Binding a nitroreductase family oxidoreductase with a helical minibinder

A protein that binds a mixed surface has to cover its nonpolar patches while compensating any polar group that it takes away from water. The target here, a nitroreductase family deazaflavin-dependent oxidoreductase from Amycolatopsis, posed that problem with a loop-rich site where prolines and aromatic rings lay among arginines and acidic side chains. Variants of a 93-residue minibinder were compared against it, each made from the best design so far. Nothing was measured at the bench: both the structures and the outcomes were computed predictions.

Target sequence: MTAASKAEVRDRNRQVLERIRSQEPQPHREGRYALRVMTVAGRTSGEPRAVPIALMQLDGVQYVCSPDRRRDWVRNLLAAGQCTVEPDEHGLRDALLVEDADGAAAVAGYLGLLPRVSDEWPFTGDAPTEQVLPFMRHVAVFRLRVPA

Starting binder sequence: NIKGASEEELVYYVQMADLTYEAIVYMELLSEFKKILKAGKLTGKQAKNIILKKLKERLPDISKEEFEDTVELLGKHVPYFRKSGYKNIPEDN

This is the structural model for those sequences.
């Protein structure tokens, strides 16, 4: 479960990034997600770090979610305050952490779009907003907006 | 095999993206915690203590902040699971 598992995860992540980059870009649509590659500066190294995301659009606003705030990409994004998203005509995004009831509603909406919700989420995929809200300091959701 | 993955499989692996060894350990221990609570034999405190002991064994260099975050997260799971269907979790004394 140690070094071999880490290598397997890195290889899987690489393959997911390649798949997203090679397929026809998914359109952004209200109430749906689109798979993208997000690149964030590493908080220590400054080097670009690519991660696959499911970018959800709700009420014209795009969100990215994590089941765990301790993920490296979450820590990097919080520190950088910005990222790029590809494929996108205007890839640069400001990233704003949302910790209130609106954030909890976005998380609940996001999980409702997933055909299968990972066990890393601290609640079930059908959890209503009020049951998500107590976990907002442990999960993460960011609004991603094109800078003004 | 991501090359042949369905959309469902692909978005599931997106959720698993950027996992570290530590994140894998957290995920496995949370899964075990849920199983212990579902069995209904132990109190939330007893289940939490078992998991935290295993966390220290699996991640002996875990930071104080990360350990305390895990303590808080597990503590929130007990009332959550009672509300969501694990009704037989014994009360702490």
């Amino acid at each position: 479960m140690t070094a071999a598992s880490k290598a397997e995860v890195r290889d899987r992540n690489r393959q997911v990034l390649e798949r997203i980059r090679s397929q026809e870009p998914q359109p952004h649509r209200e109430g749906r997600y689109a798979l993208r590659v997000m690149t964030v500066a590493g908080r220590t190294s400054g080097e670009p770090r690519a991660v696959p995301i499911a970018l959800m659009q709700l009420d014209g606003v795009q969100y990215v979610c994590s089941p765990d705030r301790r993920r490296d990409w979450v820590r990097n994004l919080l520190a950088a305050g910005q990222c790029t998203v590809e494929p996108d005509e205007h890839g640069l995004r400001d990233a704003l952490l949302v910790e209130d009831a609106d954030g909890a509603a976005a998380v609940a909406g996001y999980l409702g779009l997933l055909p299968r919700v990972s066990d890393e989420w601290p609640f079930t995929g059908d959890a209503p907003t009020e049951q998500v809200l107590p976990f907002m300091r442990h999960v993460a959701v960011f609004r991603l907006r094109v800078p003004a | 095999n991501i090359k042949g993955a369905s959309e469902e499989e692909l978005v599931y692996y997106v959720q698993m993206a950027d996992l570290t060894y530590e994140a894998i350990v957290y995920m496995e221990l949370l899964s075990e915690f849920k199983k212990i609570l579902k069995a209904g034999k132990l109190t939330g405190k007893q289940a939490k203590n078992i998991i935290l002991k295993k966390l220290k064994e699996r991640l002996p260099d875990i930071s104080k902040e990360e350990f305390e975050d895990t303590v808080e997260l597990l503590g929130k799971h007990v009332p959550y699971f009672r509300k969501s269907g694990y009704k037989n979790i014994p009360e702490d004394n």

Round 1. Swapping the binder's valine 14 to aspartate, in helix 1, gave a design predicted to bind more weakly. Valine had rested against Pro52 and Ile53 on a target strand. Aspartate kept those contacts and added hydrogen bonds to the backbone of target Ile53 and Ala54, but these probably did not repay the cost of stripping water from a carboxylate in nonpolar surroundings. Valine stayed.

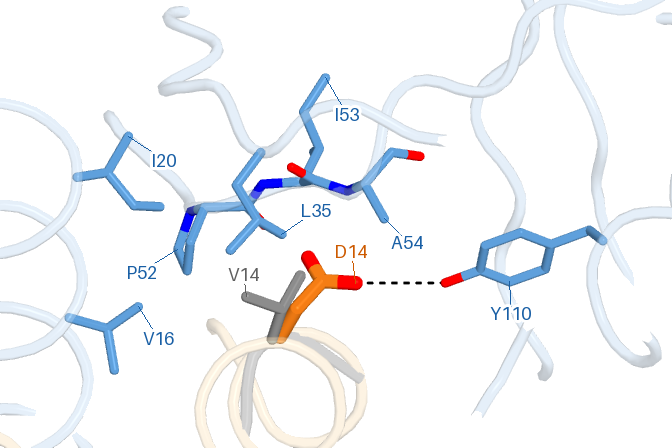
Valine 14 to aspartate near target Leu35, Pro52, Ile53 and Ala54, with the old side chain in gray, the new one in orange and the target's residues in blue. Here and below, any dashes link polar atoms that lie close in one sampled model; the text follows the consensus of the predictions, so the two can differ.

Round 2. With lysine 83 changed to tryptophan in helix 4, the binder was predicted to bind more tightly. Lysine had only grazed the target's Gln131, whereas the indole lay against both Gln131 and Pro128. Nearby, binder His77 gained contact with target Phe135. An aromatic face suits the nonpolar ring of a proline, which may explain the gain. Trp83 was carried forward.

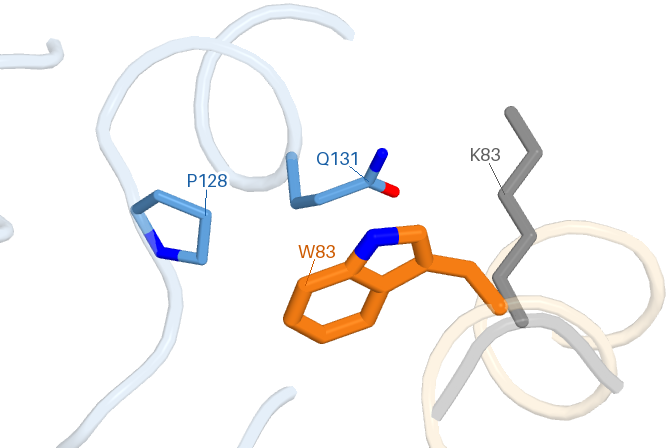
Lysine 83 to tryptophan, with target Pro128 and Gln131.

Round 3. Changing tyrosine 12 to glutamate in binder helix 1 left predicted binding about the same. The ring had leaned on the target's Arg116 and Ser118, while glutamate only brushed Pro115 and Arg116. The tyrosine's contacts therefore seemed to contribute little, and the swap was not kept.

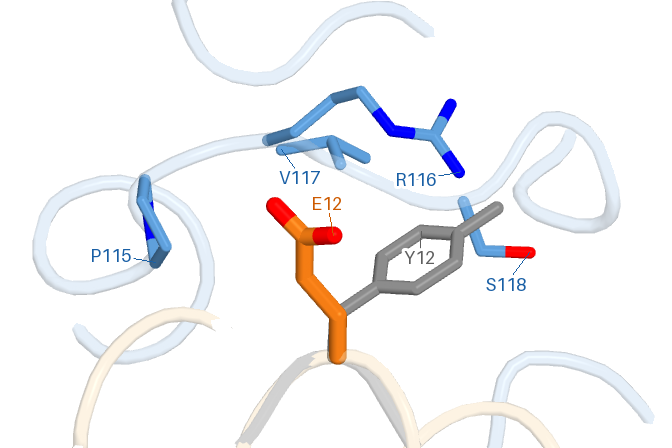
Tyrosine 12 to glutamate beside the target loop from Pro115 to Ser118.

Round 4. The swap of alanine 5 to glutamine, in the binder's opening loop, made no appreciable difference to predicted binding. Both residues hydrogen-bonded to target Arg19 through their backbone, an interaction that needed no longer side chain. Alanine remained.

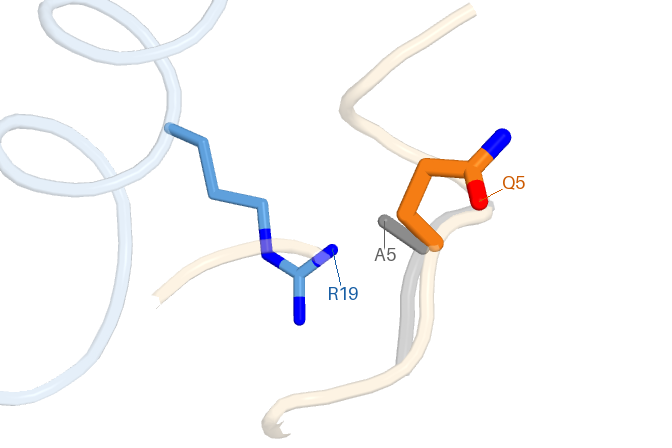
Alanine 5 to glutamine, with target Arg19.

Round 5. The binder was predicted to bind more weakly after the swap of alanine 17 to leucine, in the loop following helix 1. Leucine preserved alanine's contact with target Pro52 and its backbone hydrogen bond to Arg71, and also reached the target's Arg12, Asn13 and Val16. Elsewhere, binder Lys76 lost its hold on target His138. The extra bulk may have disturbed how the binder sat, and the swap was dropped.

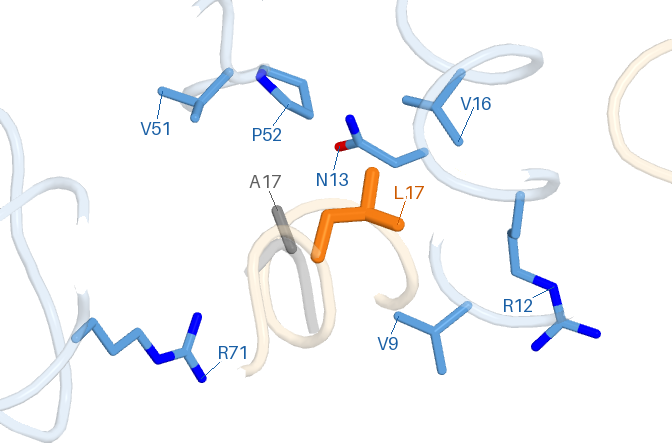
Alanine 17 to leucine among target Arg12, Asn13, Val16, Pro52 and Arg71.

Round 6. Taking the binder's valine 11 to phenylalanine, in helix 1, left predicted affinity essentially unchanged. Valine had touched target Tyr33 and Pro115, and the ring extended this to Ala54, Tyr110, Leu113 and Leu114. However, hydrogen bonds from binder Glu7 to target Tyr33 and from binder Lys76 to target His138 disappeared. The nonpolar hollow appeared to have room for a ring, with gains and losses perhaps cancelling. Valine was retained.

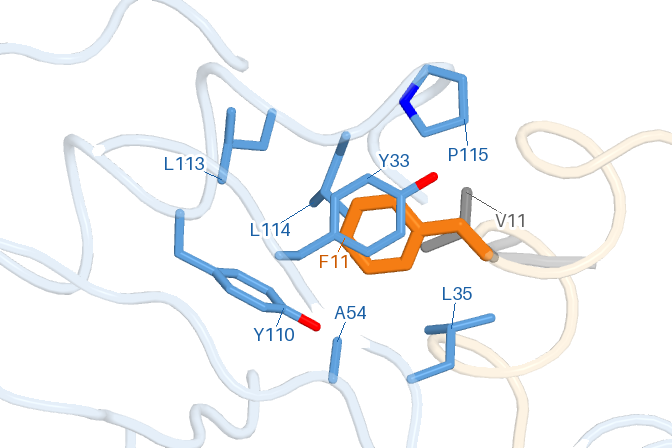
Valine 11 to phenylalanine, with target Tyr33, Ala54, Tyr110, Leu113, Leu114 and Pro115.

Round 7. Two binder swaps came together, valine 11 to alanine in helix 1 and methionine 27 to leucine in helix 2, and the variant was predicted to bind more weakly. Alanine still met target Tyr33 but fell short of Pro115, while leucine kept target Glu120 but lost Met1. The salt bridge from binder Glu66 to target Arg75 also went. Thinner packing was a plausible cause, although neither swap could be blamed alone. Both were discarded.

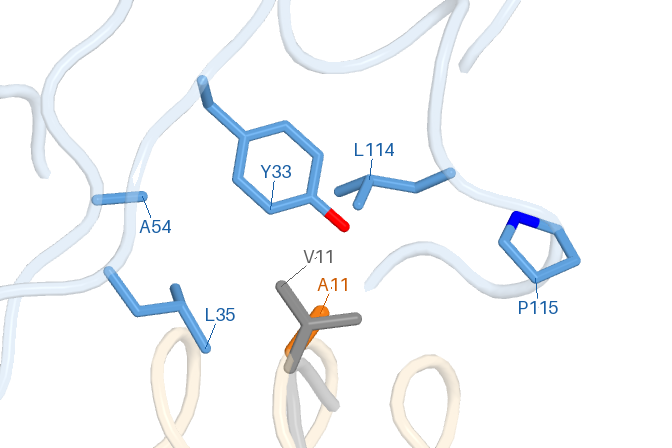
Valine 11 to alanine, with target Tyr33, Leu35, Leu114 and Pro115.

Round 8. Alanine 23 to aspartate, in binder helix 2, produced a design predicted to bind more tightly. Alanine had made glancing contact with target Glu120, and aspartate made similarly light contact with target Arg70 and Arg71. Attraction to these arginines may have helped, though no salt bridge formed. So might new hydrogen bonds from binder Gln15 to target Ser118 and from binder Lys34 to the backbone of target Asp119. Asp23 joined Trp83 in the best design so far.

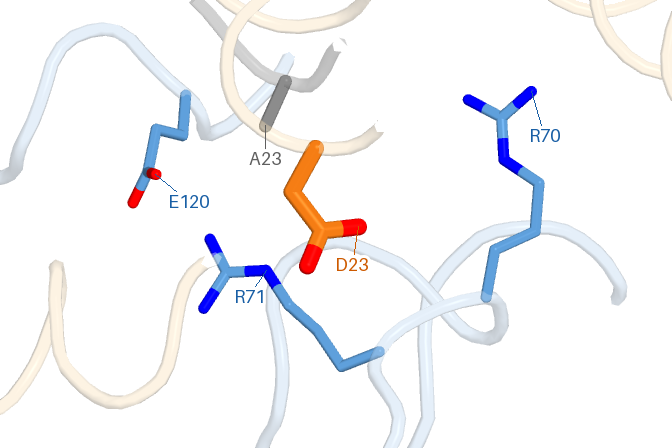
Aspartate in place of alanine 23, with target Arg70, Arg71 and Glu120.

Round 9. Predicted binding held steady when the binder's glutamate 8 was changed to tryptophan in helix 1. Either side chain lay against target Pro115, and the indole found no further steady partner. Binder Val11 meanwhile exchanged target Pro115 for Leu114, suggesting that packing had merely been redistributed. Glutamate stayed.

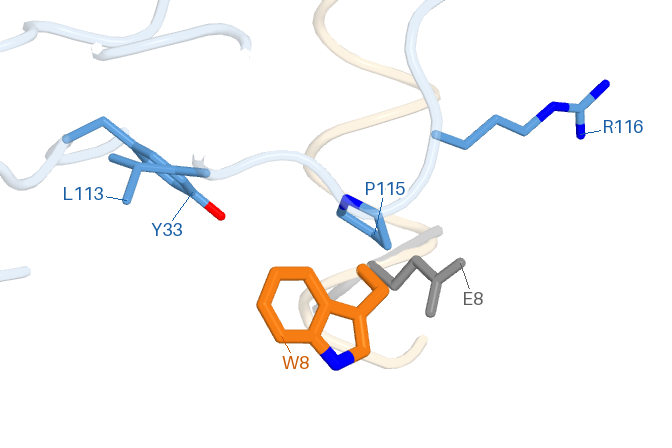
Glutamate 8 to tryptophan, with target Tyr33, Leu113, Pro115 and Arg116.

Round 10. A variant with glutamate 7 changed to tyrosine, also in binder helix 1, was predicted to bind about as well as the best design so far. Glutamate had hydrogen-bonded to target Gln26 and Tyr33. Tyrosine kept the bond to Gln26 and traded the other for ring contact with the target's Gln26, Tyr33 and Leu35. This apparently even exchange was not adopted.

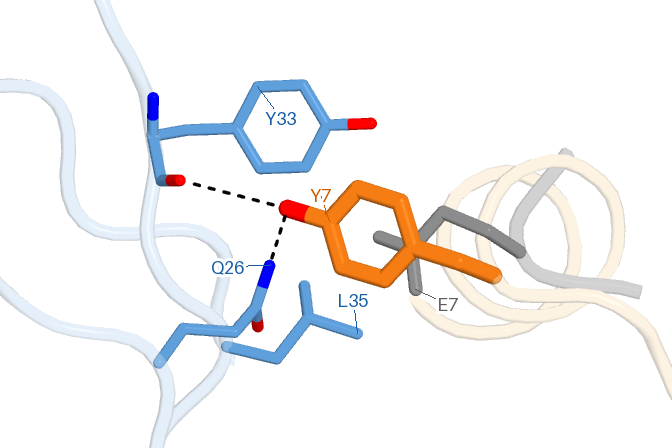
Glutamate 7 to tyrosine, with target Gln26, Tyr33 and Leu35.

Round 11. After the swap of tyrosine 80 to isoleucine in helix 4, the binder was predicted to bind far more weakly. Tyrosine had nestled among target Phe123, Ala127, Gln131 and Phe135, hydrogen-bonding to the backbone and side chain of Thr124. Isoleucine reached only Gln131 and Phe135, and binder Lys76 parted from target His138. A short, branched side chain seemed unable to replace either the ring or its hydroxyl, so tyrosine was kept.

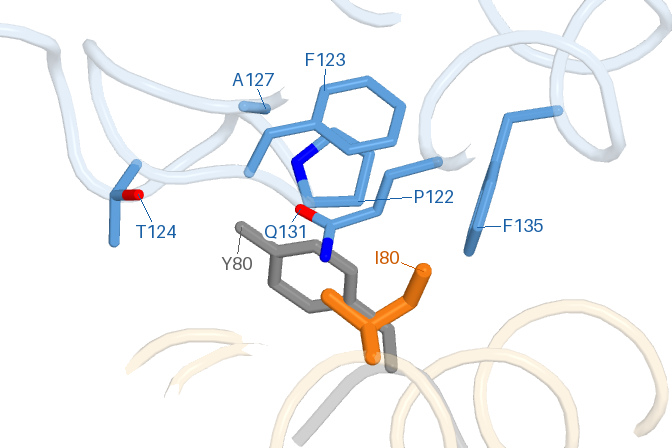
Tyrosine 80 to isoleucine, with target Phe123, Thr124, Ala127, Gln131 and Phe135.

Round 12. Glutamate 28 to tryptophan, in binder helix 2, had no clear effect on predicted binding. Glutamate had scarcely reached the target's Met1, and tryptophan made no lasting contact with the target at all. With nothing to cover, the large ring presumably had nothing to contribute, and it was left out.

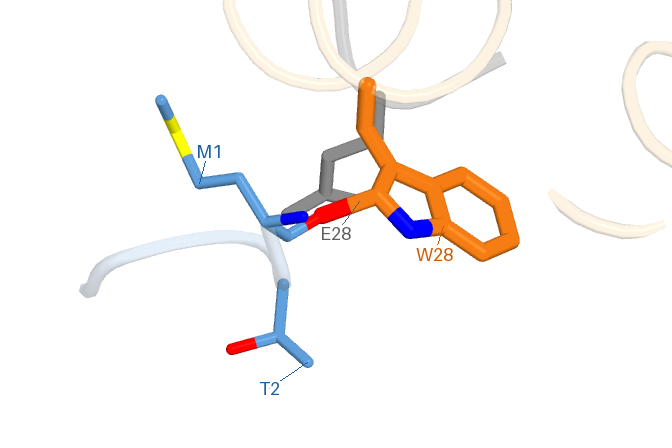
Glutamate 28 to tryptophan, with target Met1 and Thr2.

Round 13. Changing the binder's tyrosine 26 to glutamate, in helix 2, gave a design predicted to bind far more weakly. The ring had lain against target Arg70. Glutamate formed a salt bridge with that arginine but also came close to the target's Asp68, as did binder Asp23. Crowded negative charges and lost aromatic packing probably outweighed the new ion pair. Tyrosine remained.

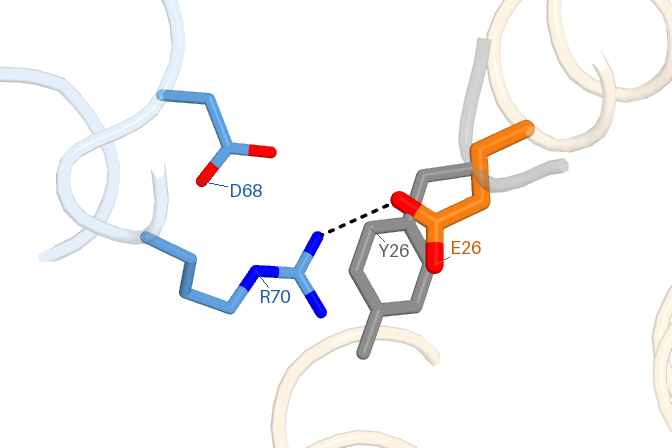
Tyrosine 26 to glutamate, with target Asp68 and Arg70.

Round 14. Reversing a charge in binder helix 4, glutamate 72 to arginine, left predicted affinity much as it was. Glutamate had touched target His138, whereas arginine found no steady partner, and binder Lys76 also let go of His138. These particular contacts seemed dispensable, a reason for caution in blaming earlier setbacks on the Lys76 contact. The swap was set aside.

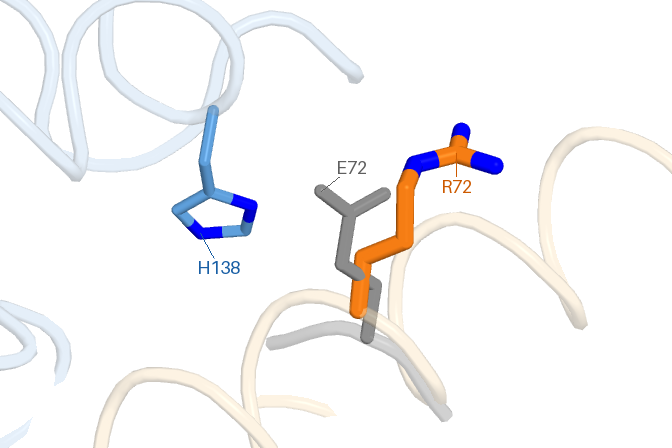
Glutamate 72 to arginine, with target His138.

Round 15. With tyrosine 80 changed to methionine in helix 4, the binder was predicted to bind more weakly. Methionine retained target Phe123, Gln131 and Phe135 but lost Ala127 and the hydrogen bonds to Thr124. The penalty was smaller than with isoleucine, perhaps because the longer, flexible chain still reached Phe123. Together the variants suggested that both filling this pocket and bonding within it mattered, and tyrosine again stayed.

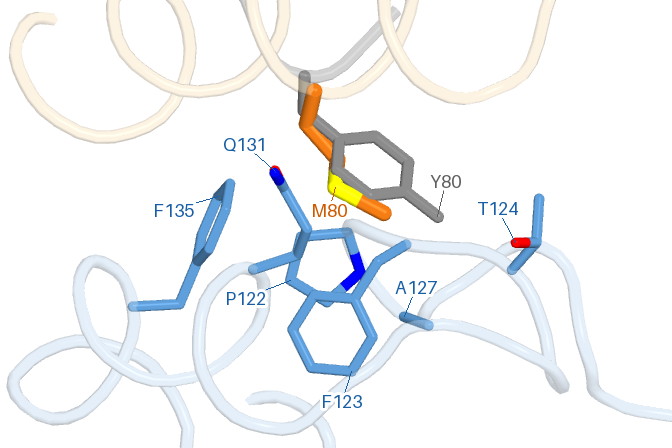
Tyrosine 80 to methionine, with target Phe123, Thr124, Ala127, Gln131 and Phe135.

Round 16. A binder combining alanine 5 to serine in the opening loop with histidine 77 to valine in helix 4 was predicted to bind more tightly. Serine kept the backbone hydrogen bond to target Arg19, and valine, like histidine, sat against target Pro122 and Phe135. Elsewhere, binder Leu30 reached Pro122, while binder Ile2 and Ser31 gained hydrogen bonds to target Gln15 and Asp119, respectively. Valine may have suited its nonpolar neighbors better, but the direct contacts did not explain the gain and neither swap was tested alone. Both were carried forward.

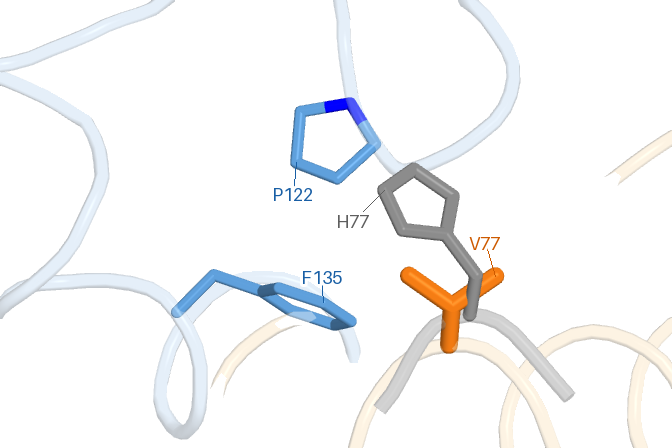
Histidine 77 to valine, with target Pro122 and Phe135.

Round 17. Tyrosine 12 to aspartate, in binder helix 1, brought no appreciable change in predicted binding. A salt bridge to target Arg116 replaced the ring's contacts with Arg116 and Ser118, and binder Gln15 lost part of its grip on Ser118. As with glutamate, the position appeared tolerant, possibly because water competed for any charge placed there. The swap was not kept.

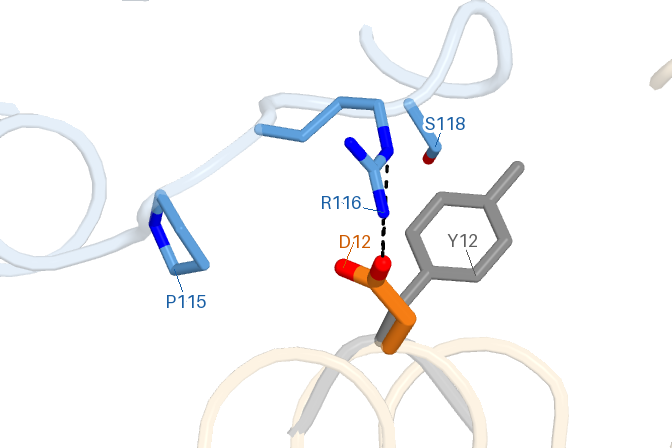
Tyrosine 12 to aspartate, with target Pro115, Arg116 and Ser118.

The best design overall was that of round 16, carrying Ser5, Asp23, Val77 and Trp83. It was predicted to bind far more tightly than the starting design, and its interface was modelled with confidence.

Final binder sequence: NIKGSSEEELVYYVQMADLTYEDIVYMELLSEFKKILKAGKLTGKQAKNIILKKLKERLPDISKEEFEDTVELLGKVVPYFRWSGYKNIPEDN

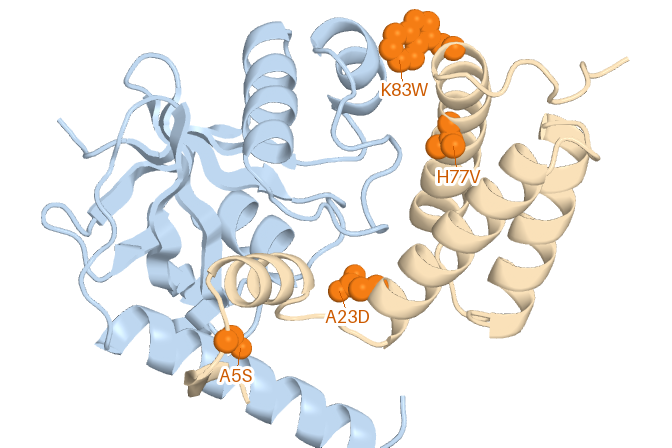
The whole final complex, with the target in pale blue, the binder in pale orange and the side chains that differ from the start as orange spheres.

The predictions favored a binder anchored by well-placed aromatic side chains. Binder Tyr80 fitted among target Phe123, Gln131 and Phe135 while bonding to Thr124, and binder Tyr26 covered target Arg70 without bringing a charge to Asp68. Tryptophan was favored at binder position 83, against target Pro128, and aspartate at 23, near target Arg70 and Arg71, although it too lay close to Asp68 in the final model. Ser5 and Val77 were supported only as a pair. Beside target Pro52, the preference was for compact nonpolar residues, the binder's Val14 and Ala17. Binder Gln15 and Lys34 hydrogen-bonded to the backbone of the target loop from Arg116 to Trp121, but were never varied.

The predictions argued against a carboxylate at binder position 14 or 26, added bulk at 17, an aliphatic replacement at 80, and shortening 11 and 27 together. The swaps tried at 7, 8, 12, 28 and 72 made little difference. Across this site, an extra hydrogen bond, salt bridge or larger ring did not by itself raise predicted affinity; the favored side chains appeared to be those whose size and charge suited all of their neighbors.